# Reading a nanobody interface on HypA, edit by edit

Our target is HypA, a hydrogenase maturation factor from an unclassified Candidatus Omnitrophota; proteins of this family help deliver nickel to hydrogenases. Structures and outcomes alike are computed here; no assay has measured binding.

The target sequence: MHELSIVISLMDQIEDVARVNKLVKIDEIQLETGVLRQVIPEVMQEAFESVKLNTICENAVLTILEVPALVVCNKCKSQFEPAIDDFLCKNCNLADVKTLKGNEIILKAIIGDK

The site combines a helix and a strand. The helix offers Ser9, Leu10 and Gln13, an acidic patch at Asp12 and Asp16, and then Val17, Arg19 and Val20. The strand runs from Glu104 through Ile105 and Ile106 to Leu107, with Arg37 nearby.

The binder is a nanobody, numbered sequentially along the chain. The starting design: QVQLQESGGGLVQAGGSLRLSCAASGGIFSIYTMGWFRQAPGKEREFVAASRWGGSSTYYADSVRGRFTISRDNAKNTVYLEMNSLKPEDTAVYYCAASQNLGGEYREEDDYNFWGQGTQVTVSS

Predicted structure:
Amino acid sequence: MHELSIVISLMDQIEDVARVNKLVKIDEIQLETGVLRQVIPEVMQEAFESVKLNTICENAVLTILEVPALVVCNKCKSQFEPAIDDFLCKNCNLADVKTLKGNEIILKAIIGDK
Amino acid sequence: QVQLQESGGGLVQAGGSLRLSCAASGGIFSIYTMGWFRQAPGKEREFVAASRWGGSSTYYADSVRGRFTISRDNAKNTVYLEMNSLKPEDTAVYYCAASQNLGGEYREEDDYNFWGQGTQVTVSS
């Protein structure tokens, strides 16, 4: 389970962004989590509540939205939303695909005070 | 949806200098990691340099370290690539890229979510 390491990386990014934008308090953080990352939102929330103490995020709300995967078939170039355990291209009947979306965690917004 | 527009490419003699610019519009510029990639004819696109969000860190490919400098101007939503001591092997189409990804090393194409259309740099001997 990498949820704690993801939250630690998030805090590092927030500190850098806050410094550049001269934020002294963070109120909300908005994340999108790709479904292929298999992140458990409740575990991330619990980790965030622990890590945020005595930081500029101490009173921040973490908002997590899971986003679907998107792949492209290497043979026919059709794009489709795979299931976690089913990457089969219905046109080619092959699982020869490239992932376009769904394996990343995206920092969408940071909302705070100057 | 950030949109990226490169400029500043051209023809330059070996040993010369050139500055590329990449203007970003849409989105929040300061939360993006900005990168430069290049693709020579017949080769795969390769990493050149990156400026991590907030300007906290910069990374360079070994082939350009000491010759190229990445910088950013958050007020203008612009990232730059200063290229010095140019060599014929630096000839390529240069692409600007932006990443919203959390926790990347930012050296691989798959770390980047948005791409410019590229600008040609040609270094003659």
């Amino acid at each position: 389970m990498h949820e704690l390491s993801i939250v630690i990386s998030l805090m590092d990014q927030i500190e850098d962004v806050a410094r550049v934008n001269k934020l002294v308090k963070i109120d909300e953080i908005q994340l999108e989590t790709g479904v292929l990352r298999q992140v458990i939102p409740e575990v991330m929330q619990e980790a965030f509540e622990s890590v945020k103490l005595n930081t500029i995020c101490e009173n921040a709300v973490l908002t997590i939205l899971e986003v679907p995967a998107l792949v492209v078939c290497n043979k026919c170039k059709s794009q489709f939303e795979p299931a976690i355990d089913d990457f089969l291209c219905k046109n080619c009947n092959l699982a020869d695909v490239k992932t376009l979306k769904g394996n990343e965690i995206i920092l969408k917004a940071i909302i705070g005070d100057k | 949806q950030v949109q990226l527009q490169e400029s500043g490419g051209g023809l330059v003699q070996a040993g010369g200098s050139l500055r590329l610019s990449c203007a970003a519009s849409g989105g929040i510029f300061s939360i993006y990691t900005m990168g430069w990639f290049r693709q020579a004819p017949g080769k795969e696109r390769e990493f050149v340099a990156a400026s991590r969000w907030g300007g906290s860190s910069t990374y360079y490919a070994d082939s350009v370290r000491g010759r190229f400098t990445i910088s950013r101007d958050n007020a203008k939503n612009t990232v730059y690539l200063e290229m010095n001591s140019l060599k014929p092997e630096d000839t390529a189409v240069y692409y600007c890229a932006a990443s919203q990804n959390l926790g990347g090393e930012y050296r691989e194409e798959d770390d980047y979510n948005f791409w410019g259309q590229g600008t040609q740099v040609t270094v003659s001997s």

In the starting model, CDR1 places Ser30 by the target's Asn21 and Ile31 against Val17. In CDR2, Arg52 forms salt bridges with Asp12 and Asp16, while Trp53 and Ser56 sit nearby. In CDR3, Gln100, Asn101 and Leu102 run along the strand, and Leu102 also reaches the helix. Each candidate carries a pair of edits and is judged against the running best.

## S56R and Q100R

Under S56R and Q100R, the predicted affinity of this binder moves sharply downward, so neither edit is kept. Ser56 had hydrogen-bonded to Asp16, and Gln100 had touched Ile106 and paired backbone to backbone with Leu107. The model places neither arginine reliably, so the contacts don't explain the drop.

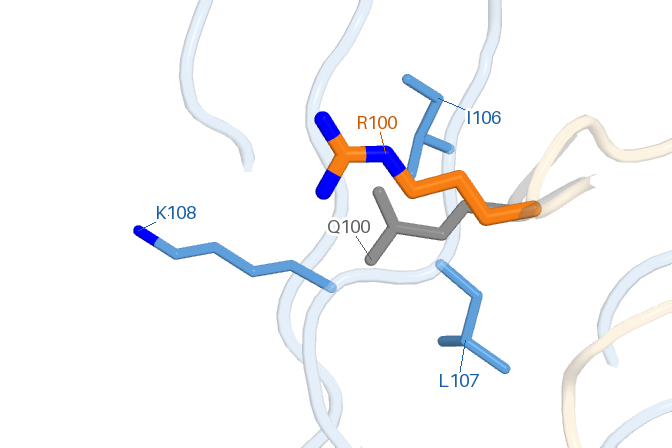
Close-up of Q100R, old side chain gray, new one orange, with the target's Ile106, Leu107 and Lys108 in blue. Only one of the repeated predictions is pictured each time, with dashes for its possible hydrogen bonds; the text goes by what most predictions agree on, which may be fewer bonds.

## N101S and D110Q

Looked at N101S and D110Q, both in CDR3. Predicted call: reduces binding, and the starting design remains the running best. Asn101 had rested on Glu104, while Asp110 was only loosely near Lys98. Neither replacement has a dependable position. Serine is shorter than asparagine, so it may reach Glu104 less well, but the pair leaves each edit's share open.

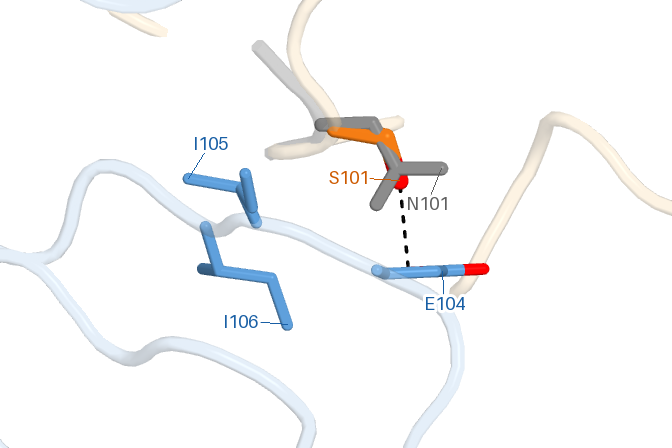
Close-up of N101S, with the target's Glu104, Ile105 and Ile106.

## I31L and S56R

In the I31L and S56R variant, recognition of the target is predicted to be better, and both edits carry forward. Leu31 keeps Val17 and adds Leu107. Arg56 still touches Asp16, though it also sits near the like-charged Arg19. Elsewhere, Trp53 reaches Asp12, Gly54's backbone bonds to Asp16, and Asn101's side chain bonds to the backbone of Ile105; Gln100 loses its backbone pairing with Leu107. A positive charge plausibly suits this acidic patch, but the gain belongs to the pair.

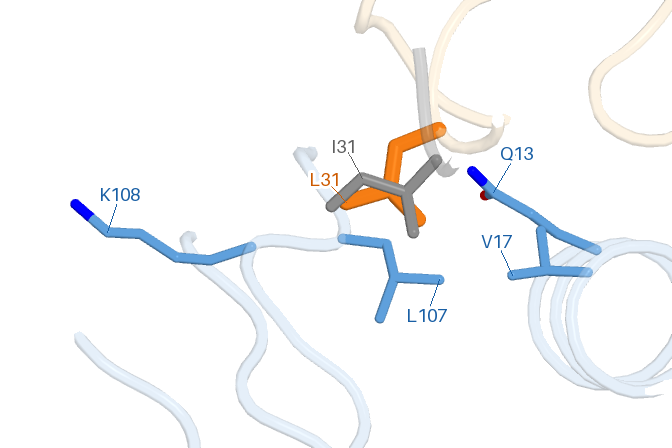
Close-up of I31L, with the target's Gln13, Val17, Leu107 and Lys108.

## W53H and Q100R

Under W53H and Q100R, the predicted affinity of this binder moves downward, and both edits are dropped. His53 keeps Gln13 but loses Asp12. Arg100 stays on Ile106 and its side chain gains a hydrogen bond to the backbone of Leu107. Leu31's backbone picks up Gln13, while Gly54's lets go of Asp16. With gains and losses this mixed, the contacts don't settle the reason.

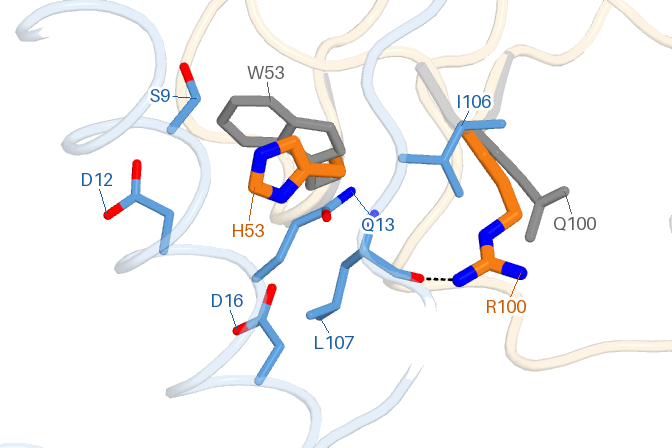
Close-up of W53H and Q100R, the old binder laid onto the new pose, with the target's Ser9, Asp12, Gln13, Asp16, Ile106 and Leu107.

## S30I and Q100R

Looked at S30I and Q100R. Predicted call: strongly enhances binding, and both edits join the running best. Ser30's hydrogen bond to Asn21 gives way to Ile30's contacts with Asp16 and Val20. Arg100 keeps Ile106 and bonds through its side chain to the backbone of Leu107. Leu31 now meets Gln13, Trp53 meets Ser9, and Arg56 meets Asp12 while moving clear of Arg19. Against that, Arg52 loses its salt bridge with Asp12, and Gly54 its bond to Asp16. A greasy side chain beside Val20 may help, though the pair can't be split.

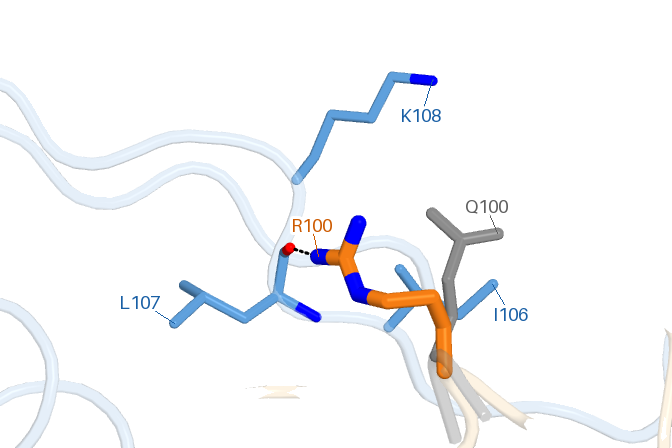
Close-up of Q100R, with the target's Ile106, Leu107 and Lys108.

## L31Y and R56S

In the L31Y and R56S variant, recognition of the target is predicted to be far poorer; Leu31 and Arg56 stay. Leu31 had covered Gln13 and Val17. Arg56 had formed salt bridges with Asp12 and Asp16, plus a side-chain bond to Asp12's backbone. The new contacts can't be read with confidence. Serine has no charge to offer those aspartates, a likely part of the loss; tyrosine's share is unknown.

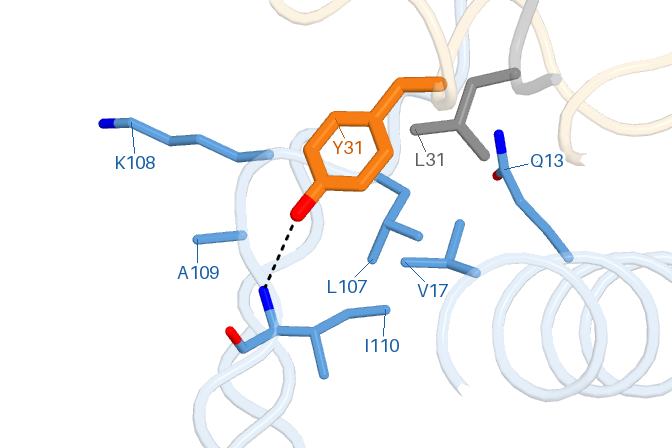
Close-up of L31Y, with the target's Gln13, Val17, Leu107, Lys108, Ala109 and Ile110.

## R56Y and G103Y

Under R56Y and G103Y, the predicted affinity of this binder moves downward, and the running best stands. Tyr56 merely hovers near Asp16, without Arg56's salt bridges. Tyr103 does find new surface, touching Ser5 and Ile6, with a backbone hydrogen bond to Arg37, and Leu102 adds Leu107. Losing the positive charge at 56 may outweigh those gains.

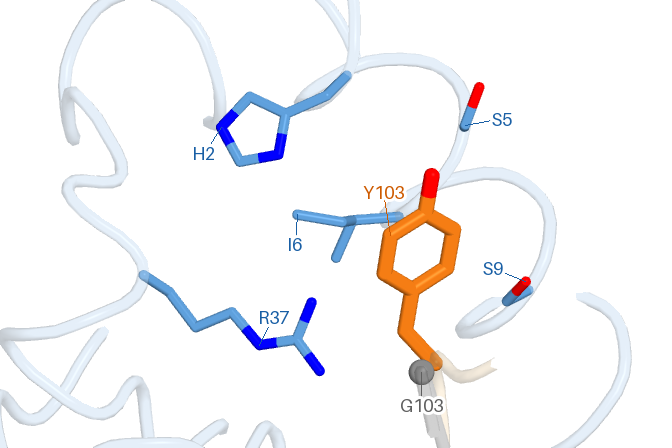
Close-up of G103Y, with the target's His2, Ser5, Ile6, Ser9 and Arg37.

## I30S and R56G

Looked at I30S and R56G. Predicted call: strongly reduces binding, so both edits are set aside. Ile30 had touched Asp16 and Val20, and Arg56 had held the two aspartates. Neither new residue is placed with any certainty. The candidate gives up a greasy side chain and a positive charge together, and either loss could matter.

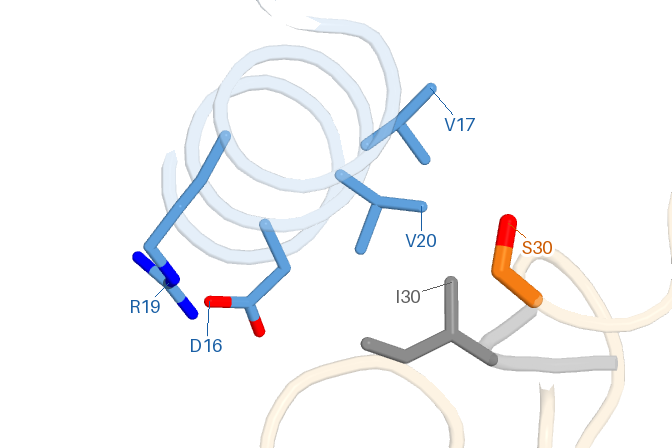
Close-up of I30S, with the target's Asp16, Val17, Arg19 and Val20.

## W53H and G104V

In the W53H and G104V variant, recognition of the target is predicted to be better, and both edits are carried forward. His53 keeps Ser9 and Gln13 but gives up Asp12. Val104, where glycine made no lasting contact, comes only loosely near Arg37. Around them, Arg52 regains its salt bridge with Asp12, Leu31's backbone bonds to Gln13, and Asn101 bonds to Arg37. These added polar contacts may account for the gain, but neither edit can claim it alone.

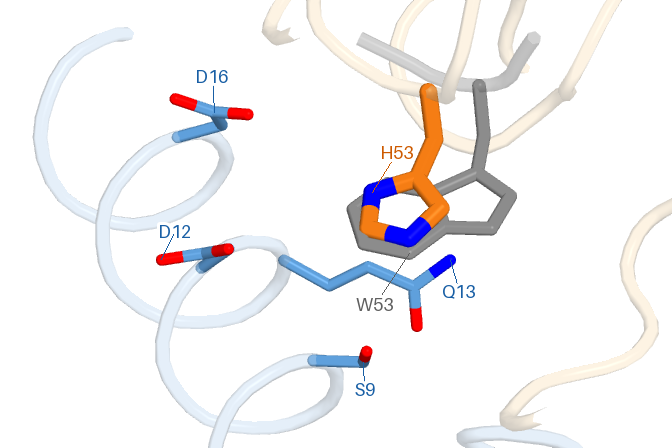
Close-up of W53H, with the target's Ser9, Asp12, Gln13 and Asp16.

## I30R and N101S

Under I30R and N101S, the predicted affinity of this binder moves steeply downward, and neither edit is kept. Ile30 had rested on Asp16. Asn101 had hydrogen-bonded to Arg37, touched Glu104, and bonded through its side chain to the backbone of Ile105. The model commits to no position for either replacement. Serine's shorter side chain may not span the same partners; the arginine's effect can't be separated.

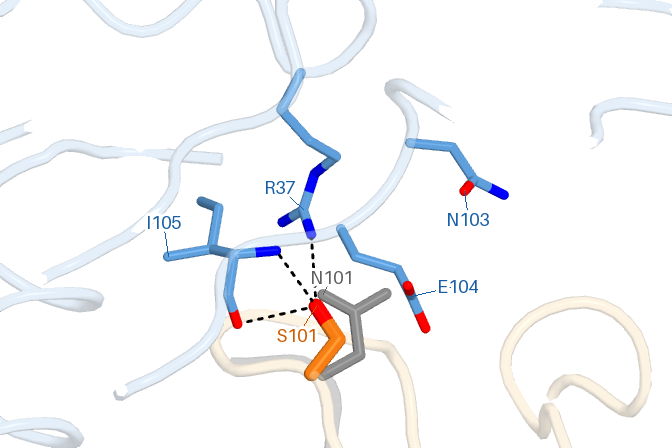
Close-up of N101S, with the target's Arg37, Asn103, Glu104 and Ile105.

## N101A and L102T

Looked at N101A and L102T. Predicted call: strongly reduces binding, and the running best holds. Leu102 had touched Ser9, Leu10, Gln13 and Ile105, while its backbone bonded to Arg37 and Ile105. Neither new residue settles convincingly. Alanine's side chain can't hydrogen-bond as asparagine's did, and threonine is less greasy than leucine; both may contribute.

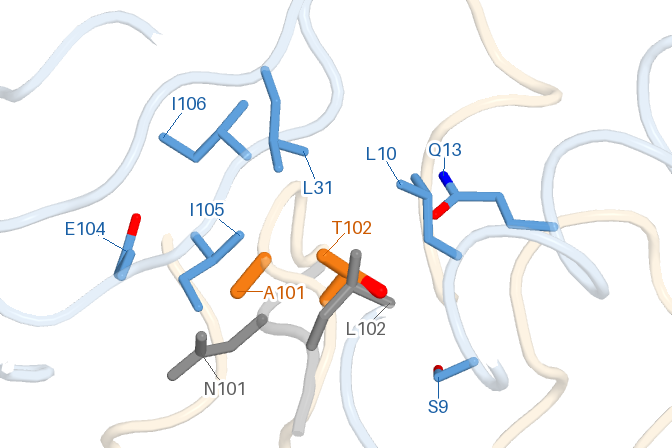
Close-up of N101A and L102T, with the target's Ser9, Leu10, Gln13, Leu31, Glu104, Ile105 and Ile106.

## R52N and N101D

In the R52N and N101D variant, recognition of the target is predicted to be poorer, so both edits are left behind. Asn52 has no lasting contact where Arg52 had a salt bridge with Asp12. Asp101 keeps its side-chain bond to Ile105's backbone and gains a salt bridge with Arg37, but now sits by the like-charged Glu104. Gly54's backbone regains Asp16, while Leu31 loses Val17 and His53 loses Ser9. The charge lost at 52 and the repulsion at 101 are both plausible causes.

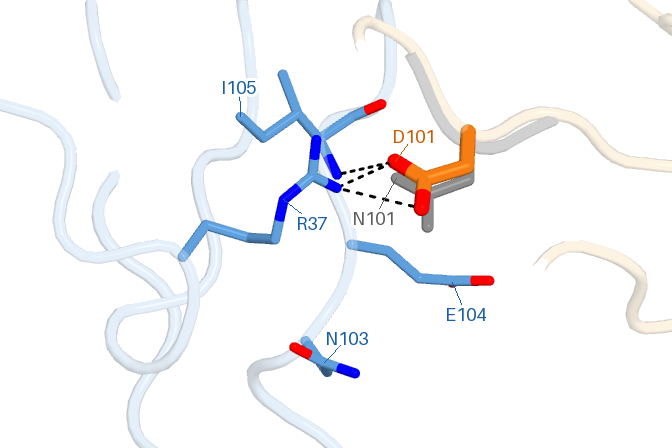
Close-up of N101D, with the target's Arg37, Asn103, Glu104 and Ile105.

## L31V and R100L

Under L31V and R100L, the predicted affinity of this binder moves downward, and Leu31 and Arg100 remain. Val31 keeps its backbone bond to Gln13 but loses the side-chain contacts with Gln13 and Val17. Leu100 lies loosely near Gln13, Ile105 and Ile106, without Arg100's bond to the backbone of Leu107. His53 also leaves Ser9. Valine's smaller size may explain the thinner contact at 31, but the two edits share the result.

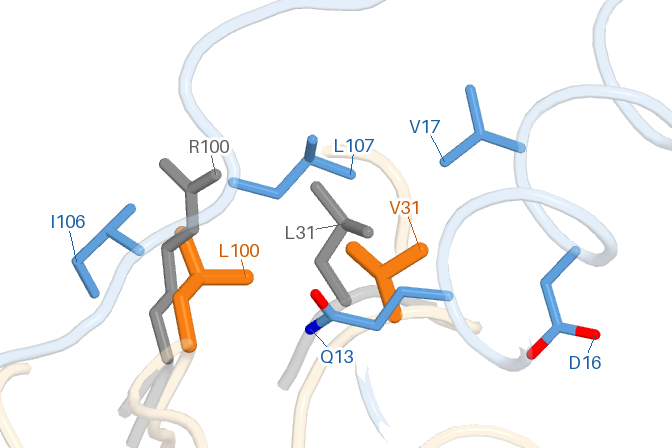
Close-up of L31V and R100L, with the target's Gln13, Asp16, Val17, Ile106 and Leu107.

## L102S and G103A

Looked at L102S and G103A. Predicted call: strongly reduces binding, and neither edit goes forward. Leu102 had bridged helix and strand, and Gly103's backbone had bonded to Arg37. No trustworthy contacts remain to read for either position. Serine is small and polar, a poor stand-in for leucine's greasy bulk, which probably hurts.

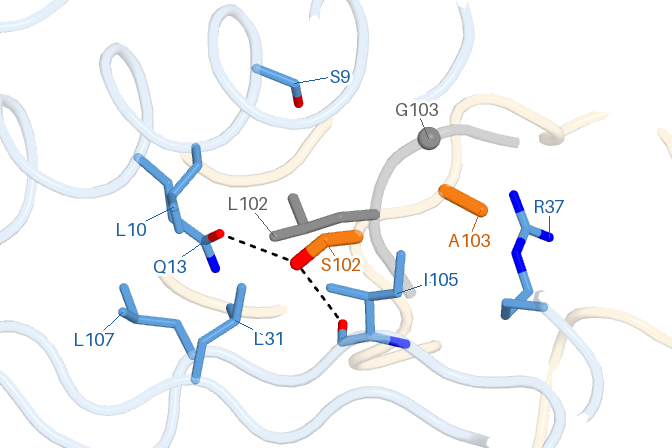
Close-up of L102S and G103A, with the target's Ser9, Leu10, Gln13, Leu31, Arg37, Ile105 and Leu107.

## R52L and R56G

In the R52L and R56G variant, recognition of the target is predicted to be poorer, and both arginines stay. Arg52 had paired with Asp12, and Arg56 with Asp12 and Asp16 despite nearby Arg19. Neither replacement makes a lasting contact, though Ile30 gains Val17. Removing two positive charges from an acidic patch is the likely reason.

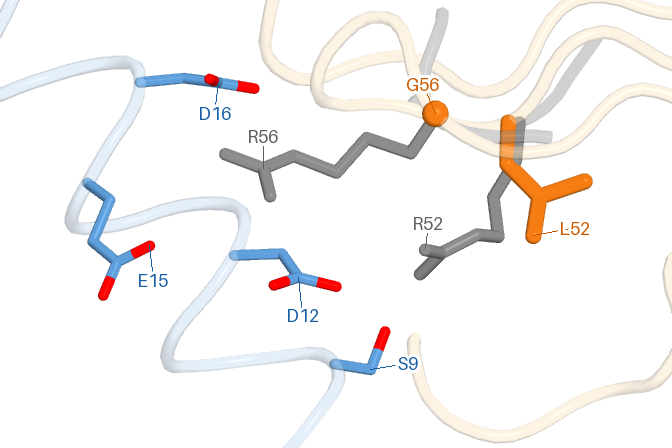
Close-up of R52L and R56G, with the target's Ser9, Asp12, Glu15 and Asp16.

## R52G and H53W

Under R52G and H53W, the predicted affinity of this binder moves downward, so the running best is unchanged. Trp53 recovers Asp12 while keeping Ser9 and Gln13. Gly52, however, has no side chain to replace Arg52's salt bridge, and Leu102 loses Ser9. The missing charge may cost more than the tryptophan returns.

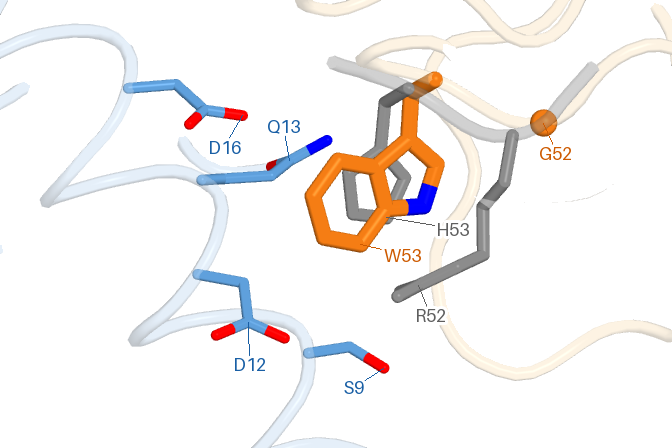
Close-up of R52G and H53W, with the target's Ser9, Asp12, Gln13 and Asp16.

## L102H and V104F

Looked at L102H and V104F. Predicted call: strongly reduces binding, and both edits are discarded. Leu102 had its usual contacts on helix and strand, while Val104 was only loosely near Arg37. Neither new side chain is placed reliably. Histidine is more polar than leucine, which may suit this spot badly; phenylalanine's part is unclear.

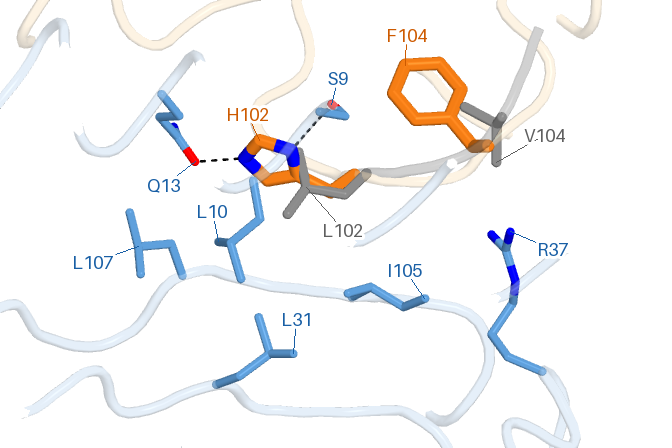
Close-up of L102H and V104F, with the target's Ser9, Leu10, Gln13, Leu31, Arg37, Ile105 and Leu107.

## The best design and what this target wants

The overall best is the candidate that took up W53H and G104V, on top of I31L, S56R, S30I and Q100R. It is predicted to bind far better than the starting design.

The final sequence: QVQLQESGGGLVQAGGSLRLSCAASGGIFILYTMGWFRQAPGKEREFVAASRHGGRSTYYADSVRGRFTISRDNAKNTVYLEMNSLKPEDTAVYYCAASRNLGVEYREEDDYNFWGQGTQVTVSS

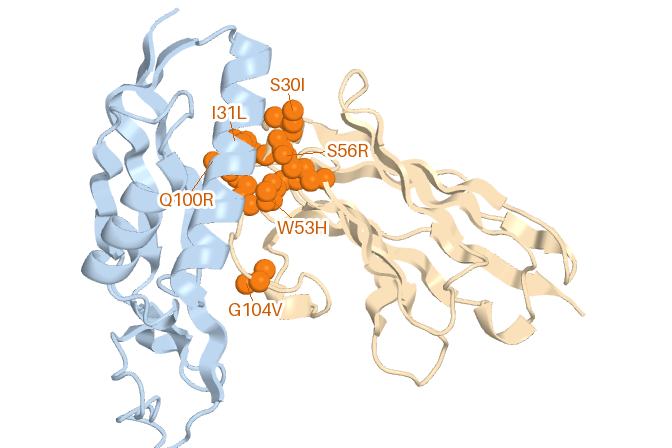
The whole final complex, target pale blue and binder pale orange, with side chains that differ from the start as orange spheres.

Every candidate changed two positions, so these lessons are what the predictions favor, not isolated effects.

The clearest is at 102. They favor a greasy leucine between helix and strand; threonine, serine and histidine all came in far-worse pairs. Next to it, asparagine at 101 is favored for its polar reach to Arg37, Glu104 and Ile105. Serine, alanine and aspartate all lost there, and a negative charge beside Glu104 looks unwise.

For Asp12 and Asp16, the predictions favor arginine at 52 and 56. Every replacement of either, once Arg56 was in place, came in a losing pair. Yet S56R itself first appeared in one, so context matters.

In CDR1, they favor isoleucine at 30 over serine or arginine, and leucine at 31 over tyrosine or valine. Glycine at 103 also looks worth keeping, since tyrosine and alanine both came in losing pairs.

Some positions stay open. Arginine at 100 lost in two pairs before succeeding in a third, and histidine at 53 lost once before succeeding. Valine at 104 has little contact to explain its place. Above all, avoid stripping positive charge from the acidic patch or greasy bulk from position 102.